Scientist: The target is an antibiotic biosynthesis monooxygenase from sordariomyceta, possibly just one domain of it: MASTTTTTTTTKSGEPERALPNFYQMPGSATVFLEEAKVDVHAITIINTFVLKSSNEAELFLENWQRDSDFMRKQYGMLSTQLHRALGEASNMFVNVTQWESTKAFREAFHNPEFQMHLKNFPAGTHVYPVLLKKIAMPNACTA

The starting binder is a nanobody: EVQLVESGGGLVQAGGSLRLSCVASGITSNFNRAAWYRQPPGNERDWVATIWDGFTDYADSVKGRFTVSRDNAKNTLYLQMNSLEPEDTATYYCWDFDENIWGQGTLVTVSS

Predicted starting complex, target first:
């Protein structure tokens, strides 16, 4: 049984409703991402998978993403960011891959009040699945 | 109408303690995701402490001295501040993440 729900919540004026994203623990993670960030780890990758209510919210999501990215790229220890959109016609899934010098740098940026205020501007019904990762070196396959 | 009101600030000597309170009205969340920030005179607003779904975390400058907590029955967020230093002088603000609102602030002055 598959259930597909497309819900667009609008304001009285017809504009899409904005809200805080719903943060979910990625299956397989030991703890919530903020608890992982308390441990001092260097050279980390942070992946945020965003799932929108529907593809109709993509334009609003991208506008908000640009604003967040403009802020985050200026933070100490932010090394790189790349936003991806899932393949397929009208996909409602985006994945952001970031590199940070350390979990400490990420914590400081995340808790910055300017960033926190931007979080309310995501399209209503946005789900985000953050995960913090450390590169693993495997012989003849990949380096850390 | 949702409002946050901080209280408990004041003048205290270095080494002393204060407990700040942030009382919410009209809120449906019980400070599940909330934080304390502070703005020292002439400076930008800095992060102090966070509660997030039971997890707590602190800025390095206050770790071990400050404790964030909440009382769901009183719809109140607390910041216990011990071993206060002159550098802790600031206006302290509570922030409710789920309601996306700030309080108006309470001034803490730590004298040497």
């Amino acid at each position: 049984m598959a259930s597909t729900t497309t819900t667009t919540t609008t304001t009285k004026s017809g504009e899409p409703e904005r809200a805080l994203p719903n943060f979910y623990q990625m299956p397989g993670s030991a703890t919530v991402f903020l608890e992982e960030a308390k441990v001092d780890v260097h050279a980390i990758t942070i992946i945020n998978t965003f799932v929108l209510k529907s593809s109709n919210e993509a334009e609003l999501f991208l506008e908000n993403w640009q604003r967040d990215s403009d802020f985050m790229r200026k933070q100490y220890g932010m090394l790189s960011t790349q936003l991806h959109r899932a393949l397929g016609e009208a996909s409602n899934m985006f994945v952001n891959v970031t590199q940070w010098e350390s979990t400490k740098a990420f914590r400081e940026a995340f808790h910055n009040p300017e960033f926190q205020m931007h979080l309310k501007n995501f399209p209503a019904g946005t789900h985000v699945y953050p995960v913090l990762l450390k590169k693993i070196a495997m012989p003849n396959a990949c380096t850390a | 109408e949702v409002q946050l009101v901080e209280s408990g600030g004041g003048l205290v000597q270095a080494g002393g303690s204060l407990r700040l309170s942030c009382v919410a009205s009209g809120i449906t969340s019980n400070f599940n995701r909330a934080a304390w920030y502070r703005q020292p005179p002439g400076n930008e607003r800095d992060w102090v402490a966070t509660i997030w779904d039971g997890f707590t975390d602190y800025a390095d400058s206050v770790k071990g001295r400050f404790t964030v907590s909440r009382d769901n029955a009183k719809n109140t967020l607390y910041l216990q501040m011990n071993s206060l230093e002159p550098e802790d002088t600031a206006t302290y603000y509570c922030w409710d993440f789920d309601e996306n609102i700030w309080g108006q602030g309470t001034l803490v002055t730590v004298s040497s």

Where does it sit?

Colleague: Mostly against helices carrying the target's L34, E35 and K38 and its stretch from K104 to K120, with loop residues L20 and F23 alongside. Numbering is sequential along each chain, without an antibody scheme. All structures and binding effects here come from computer prediction, not laboratory measurement.

Scientist: The binder's D57, in CDR2, rests against the target's K38 and forms a salt bridge with R107. What does D to E at position 57 do to binding?

Colleague: It is predicted to impair binding severely. No reliable placement emerges for this variant, so there are no contacts to compare. The charge is the same, which suggests that the extra length is hard to accommodate.

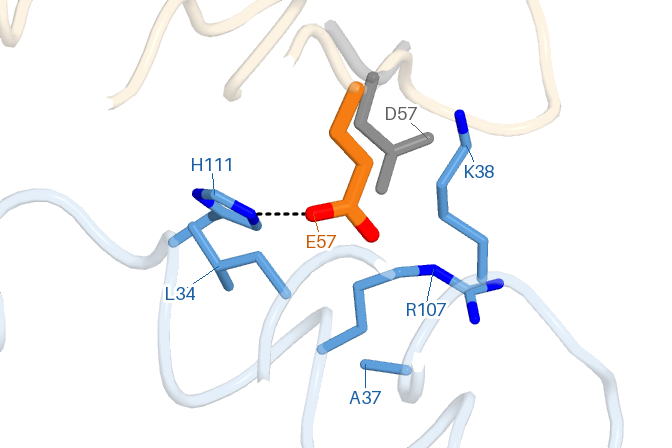
D to E at position 57 near the target's K38, R107 and H111, with the old side chain gray, the new one orange and target residues blue. Throughout, dashed lines are the polar contacts of just the one model drawn; the text counts only contacts that most of the models share.

Scientist: What would you anticipate from D to S at position 57?

Colleague: A steep predicted decline. Serine still touches the target's K38, but the salt bridge to R107 disappears, and the binder's F55 slips off L34 and K38. Taken with glutamate, this suggests the position needs both negative charge and short reach.

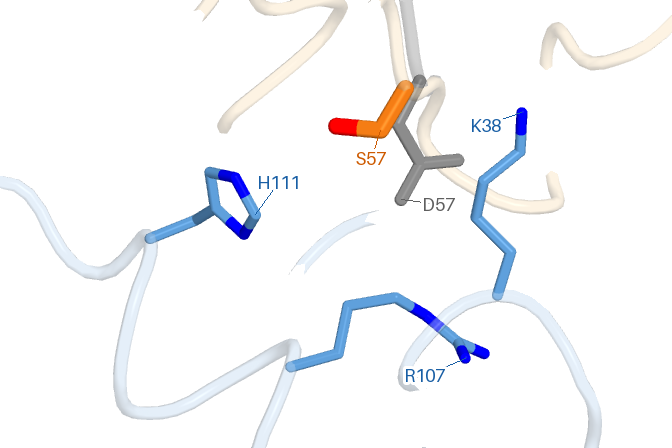
D to S at position 57, with the target's K38, R107 and H111.

Scientist: The binder's neighboring T56 hydrogen-bonds through its backbone to the target's K38. Which way does T to A at position 56 shift affinity?

Colleague: Downward, in the prediction. The backbone bond survives, while the binder's W95 and W102 lose their contacts with the target's M117 and P113. Threonine's branched side chain may help shape CDR2, but the local contacts don't explain the drop.

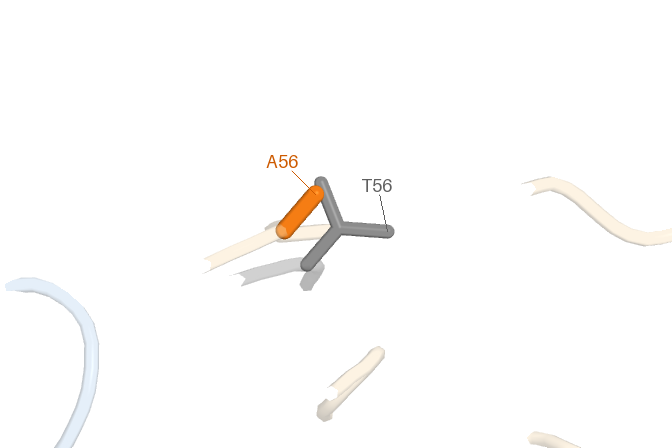
T to A at position 56, with no target residue near enough to be drawn.

Scientist: In CDR3, the binder's F97 lies against the target's L20, Q116 and L119. Is F to L at position 97 an upgrade or a downgrade?

Colleague: A predicted upgrade, and it becomes the best design so far. Leucine keeps L20 and L119 but gives up Q116, and the binder's T50 loses its hydrogen bond to H111. Those losses don't explain a gain, though a smaller, flexible hydrophobic side chain may fit more comfortably than a ring.

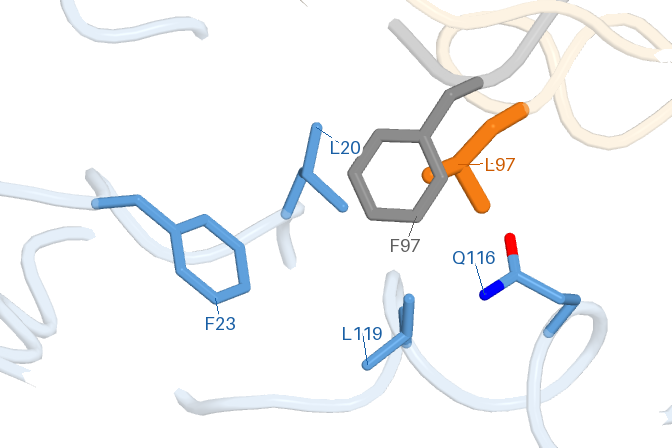
F to L at position 97, with the target's L20, F23, Q116 and L119.

Scientist: With L97 kept, the binder's W52 in CDR2 touches the target's F23, L34, F110 and L119. Suppose we introduce W to M at position 52?

Colleague: Binding is expected to weaken greatly. Of those residues, methionine reaches only L34. It is hydrophobic too, but a thin chain probably cannot cover the patch that tryptophan's broad double ring spans.

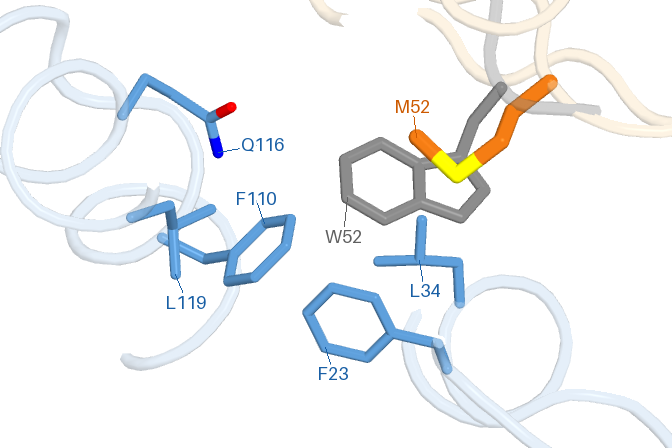
W to M at position 52, with the target's F23, L34, F110, Q116 and L119.

Scientist: The binder's D98, in CDR3, makes a backbone hydrogen bond to the target's K120. Explain what D to H at position 98 does.

Colleague: It impairs predicted binding. Histidine leans on the target's L20 and the bond to K120 is lost, although the binder's T50 regains its bond to H111. A ring here may disturb how the loop lies.

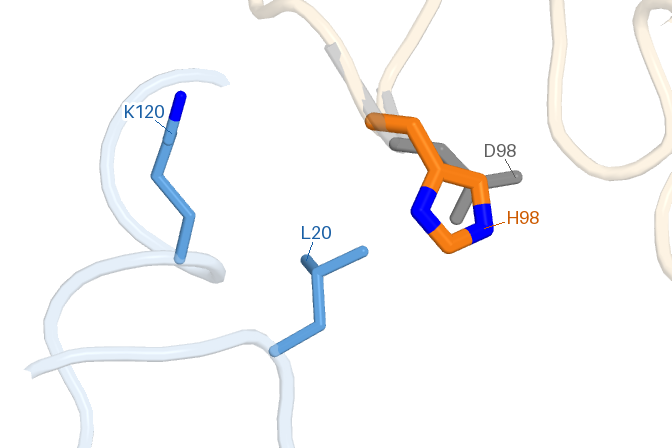
D to H at position 98, with the target's L20 and K120.

Scientist: In CDR1, the binder's R33 touches the target's L20. What outcome would you anticipate for R to H at position 33?

Colleague: A predicted improvement, so H33 joins L97 in the best design so far. Histidine still touches L20, and the surroundings rearrange. The binder's W52 adds the target's L20 and Q116, T50 bonds to H111 again, and L97 leaves L20. An unfavorable approach between the binder's K63 and the target's R107 also disappears. A compact, mostly neutral ring plausibly lets its neighbors settle better than a long, charged arginine does.

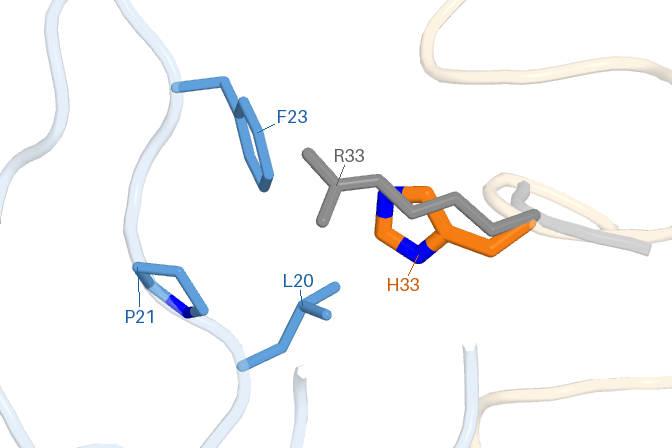
R to H at position 33, with the target's L20, P21 and F23.

Scientist: In that design, the binder's F55 in CDR2 sits against the target's V32 and E35. Where does F to Y at position 55 send affinity?

Colleague: Predicted affinity falls. Tyrosine keeps E35 but loses V32, and the binder's W52 lets go of L20 and Q116. The added hydroxyl may push the ring away from the nonpolar valine and shift the loop.

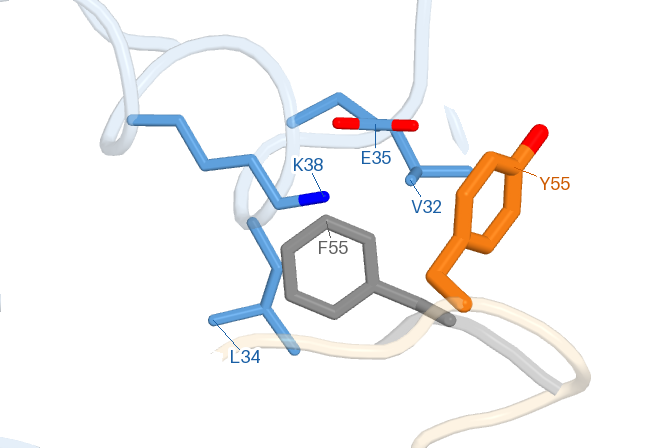
F to Y at position 55, with the target's V32, L34, E35 and K38.

Scientist: Is F to D at position 55 an upgrade or a downgrade from the best design so far?

Colleague: A large predicted downgrade. The ring's packing is gone, and aspartate puts a negative charge near the target's E35. Repulsion on top of lost hydrophobic contact probably explains why it fares worse than tyrosine.

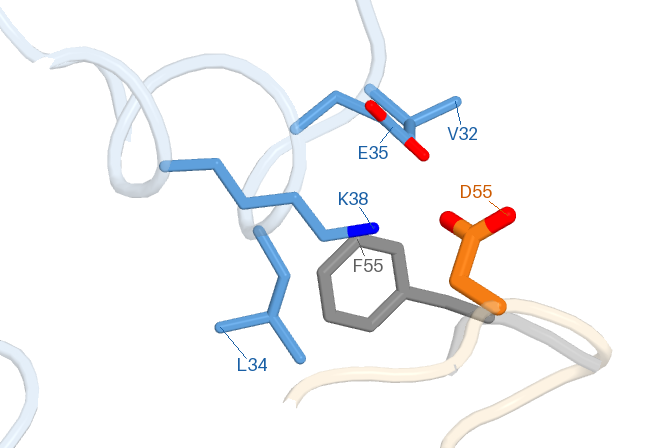
F to D at position 55, with the target's V32, L34, E35 and K38.

Scientist: The binder's D57 now hydrogen-bonds to the target's H111, besides meeting K38 and R107. Suppose we introduce D to G at position 57?

Colleague: Predicted binding weakens sharply. The binder shifts on the target, and glycine merely grazes L34. The binder's W52 loses F110 and Q116, and F55 loses E35. Aspartate appears to anchor CDR2, and glycine offers no side chain to do that while also loosening the backbone.

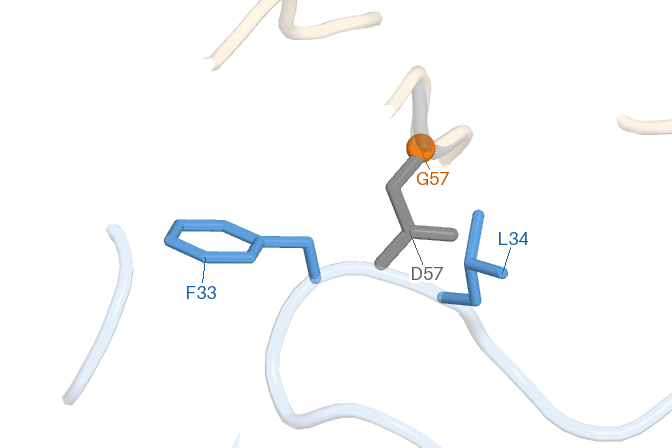
D to G at position 57, with the earlier binder overlaid on the variant's pose and the target's F33 and L34 shown.

Scientist: The binder's L97 currently contacts the target's Q116, M117 and K120, with a backbone hydrogen bond to K120. What does L to T at position 97 do?

Colleague: It impairs binding in the prediction. Threonine touches L20 and L119 instead and hydrogen-bonds to Q116, while the binder's W52 loses all three of those residues. The new polar bond apparently doesn't make up for leucine's hydrophobic reach.

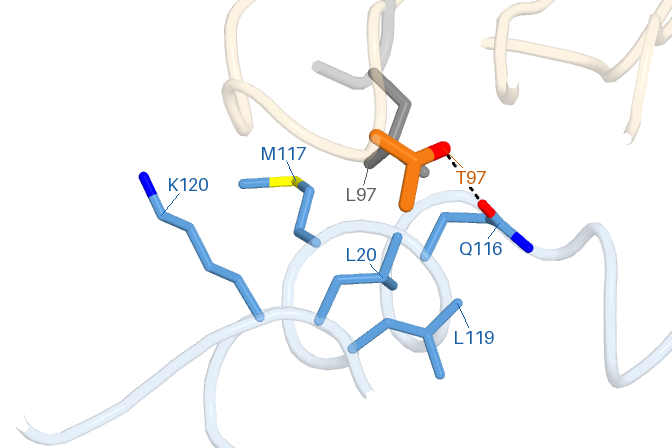
L to T at position 97, with the target's L20, Q116, M117, L119 and K120.

Scientist: And what would you anticipate from L to K at position 97?

Colleague: A large predicted decline. The variant has no dependable bound arrangement, so any reason is tentative. Lysine would bring a positive charge into largely nonpolar packing, close to the target's own K120.

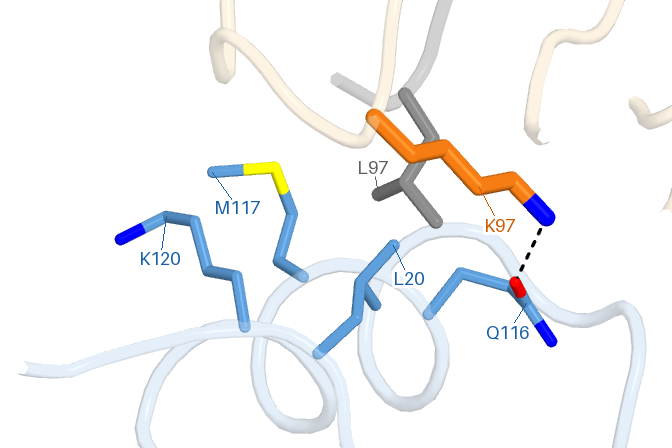
L to K at position 97, with the target's L20, Q116, M117 and K120.

Scientist: Which direction does affinity take with L to Y at position 97?

Colleague: Far downward, as modelled. Tyrosine holds only the target's Q116. The binder's H33 loses L20, and W52 loses Q116 and L119. Since leucine also outdoes phenylalanine, an aromatic ring seems too bulky or rigid here.

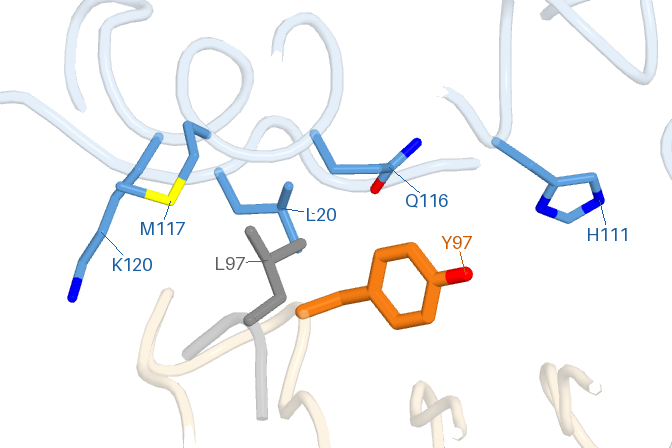
L to Y at position 97, with the target's L20, H111, Q116, M117 and K120.

Scientist: The binder's D98 still has its backbone bond to the target's K120. Is D to W at position 98 a step up or down?

Colleague: A big predicted step down. Tryptophan keeps that bond and adds contact with L20, but the binder's D57 loses its bond to H111, W95 loses P113, and L97 loses Q116. So the backbone bond alone isn't enough. Both histidine and tryptophan add bulk and remove a negative charge near K120, and either effect could be responsible.

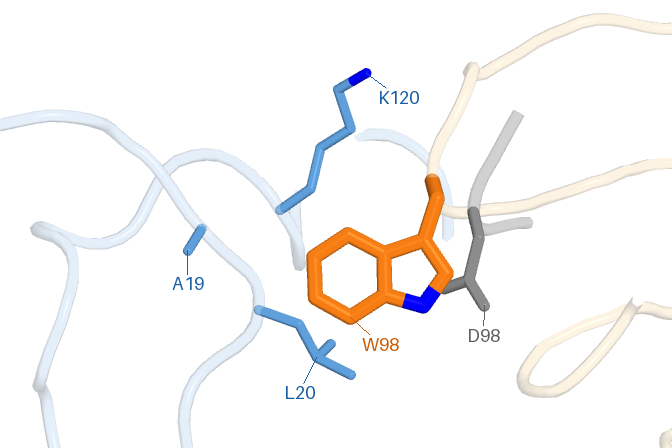
D to W at position 98, with the target's A19, L20 and K120.

Scientist: The binder's A59, in CDR2, has no consistent contact with the target. Suppose we introduce A to L at position 59?

Colleague: Binding is expected to weaken. Leucine makes no lasting contact either, but the binder's K63 again approaches the target's R107, pairing two positive charges. The extra bulk may act indirectly, by nudging the nearby backbone.

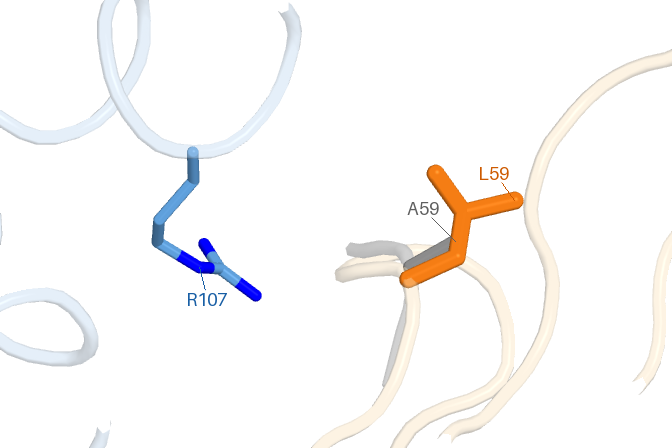
A to L at position 59, with the target's R107.

Scientist: The binder's W52 now spans the target's L20, F23, L34, F110, Q116 and L119. Explain what W to Y at position 52 does.

Colleague: It greatly impairs predicted binding. Tyrosine retains only F23 and gains a hydrogen bond to the backbone of the target's P21. The binder's T50 also loses its bond to H111. Given the methionine result, neither aromatic nor hydrophobic character alone seems sufficient, and tryptophan's size and shape probably matter.

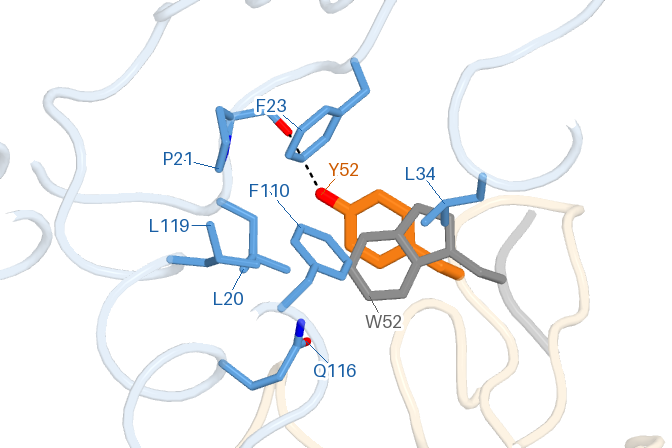
W to Y at position 52, with the target's L20, P21, F23, L34, F110, Q116 and L119.

Scientist: Which design comes out best overall?

Colleague: The one with F to L at position 97 and R to H at position 33. Its predicted binding is far better than the starting design's, and its interface is modelled with confidence. Its sequence is: EVQLVESGGGLVQAGGSLRLSCVASGITSNFNHAAWYRQPPGNERDWVATIWDGFTDYADSVKGRFTVSRDNAKNTLYLQMNSLEPEDTATYYCWDLDENIWGQGTLVTVSS

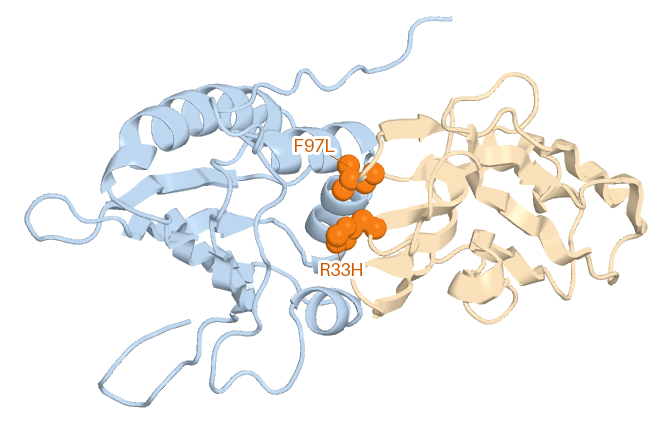
The whole final complex, with the target pale blue, the binder pale orange and the side chains that differ from the start as orange spheres.

Scientist: So what does this target want from a binder?

Colleague: The predictions favor tryptophan at binder position 52, covering the hydrophobic patch around the target's F23, L34 and F110, and aspartate at 57, meeting K38, R107 and H111. They favor a medium-sized aliphatic leucine at 97, a compact histidine at 33 beside L20, and a nonpolar phenylalanine at 55 against V32 and E35. The binder's Y37, W47 and T50 also engage the target's H111, and W95 and W102 meet P113, though no substitution tests them.

The predictions argue against shrinking 52, lengthening or neutralizing 57, and putting a hydroxyl or negative charge at 55. They also disfavor aromatic, polar or positive side chains at 97, and rings in place of aspartate at 98. Even the binder's T56 and A59, whose side chains do little directly against the target, are predicted to be better kept.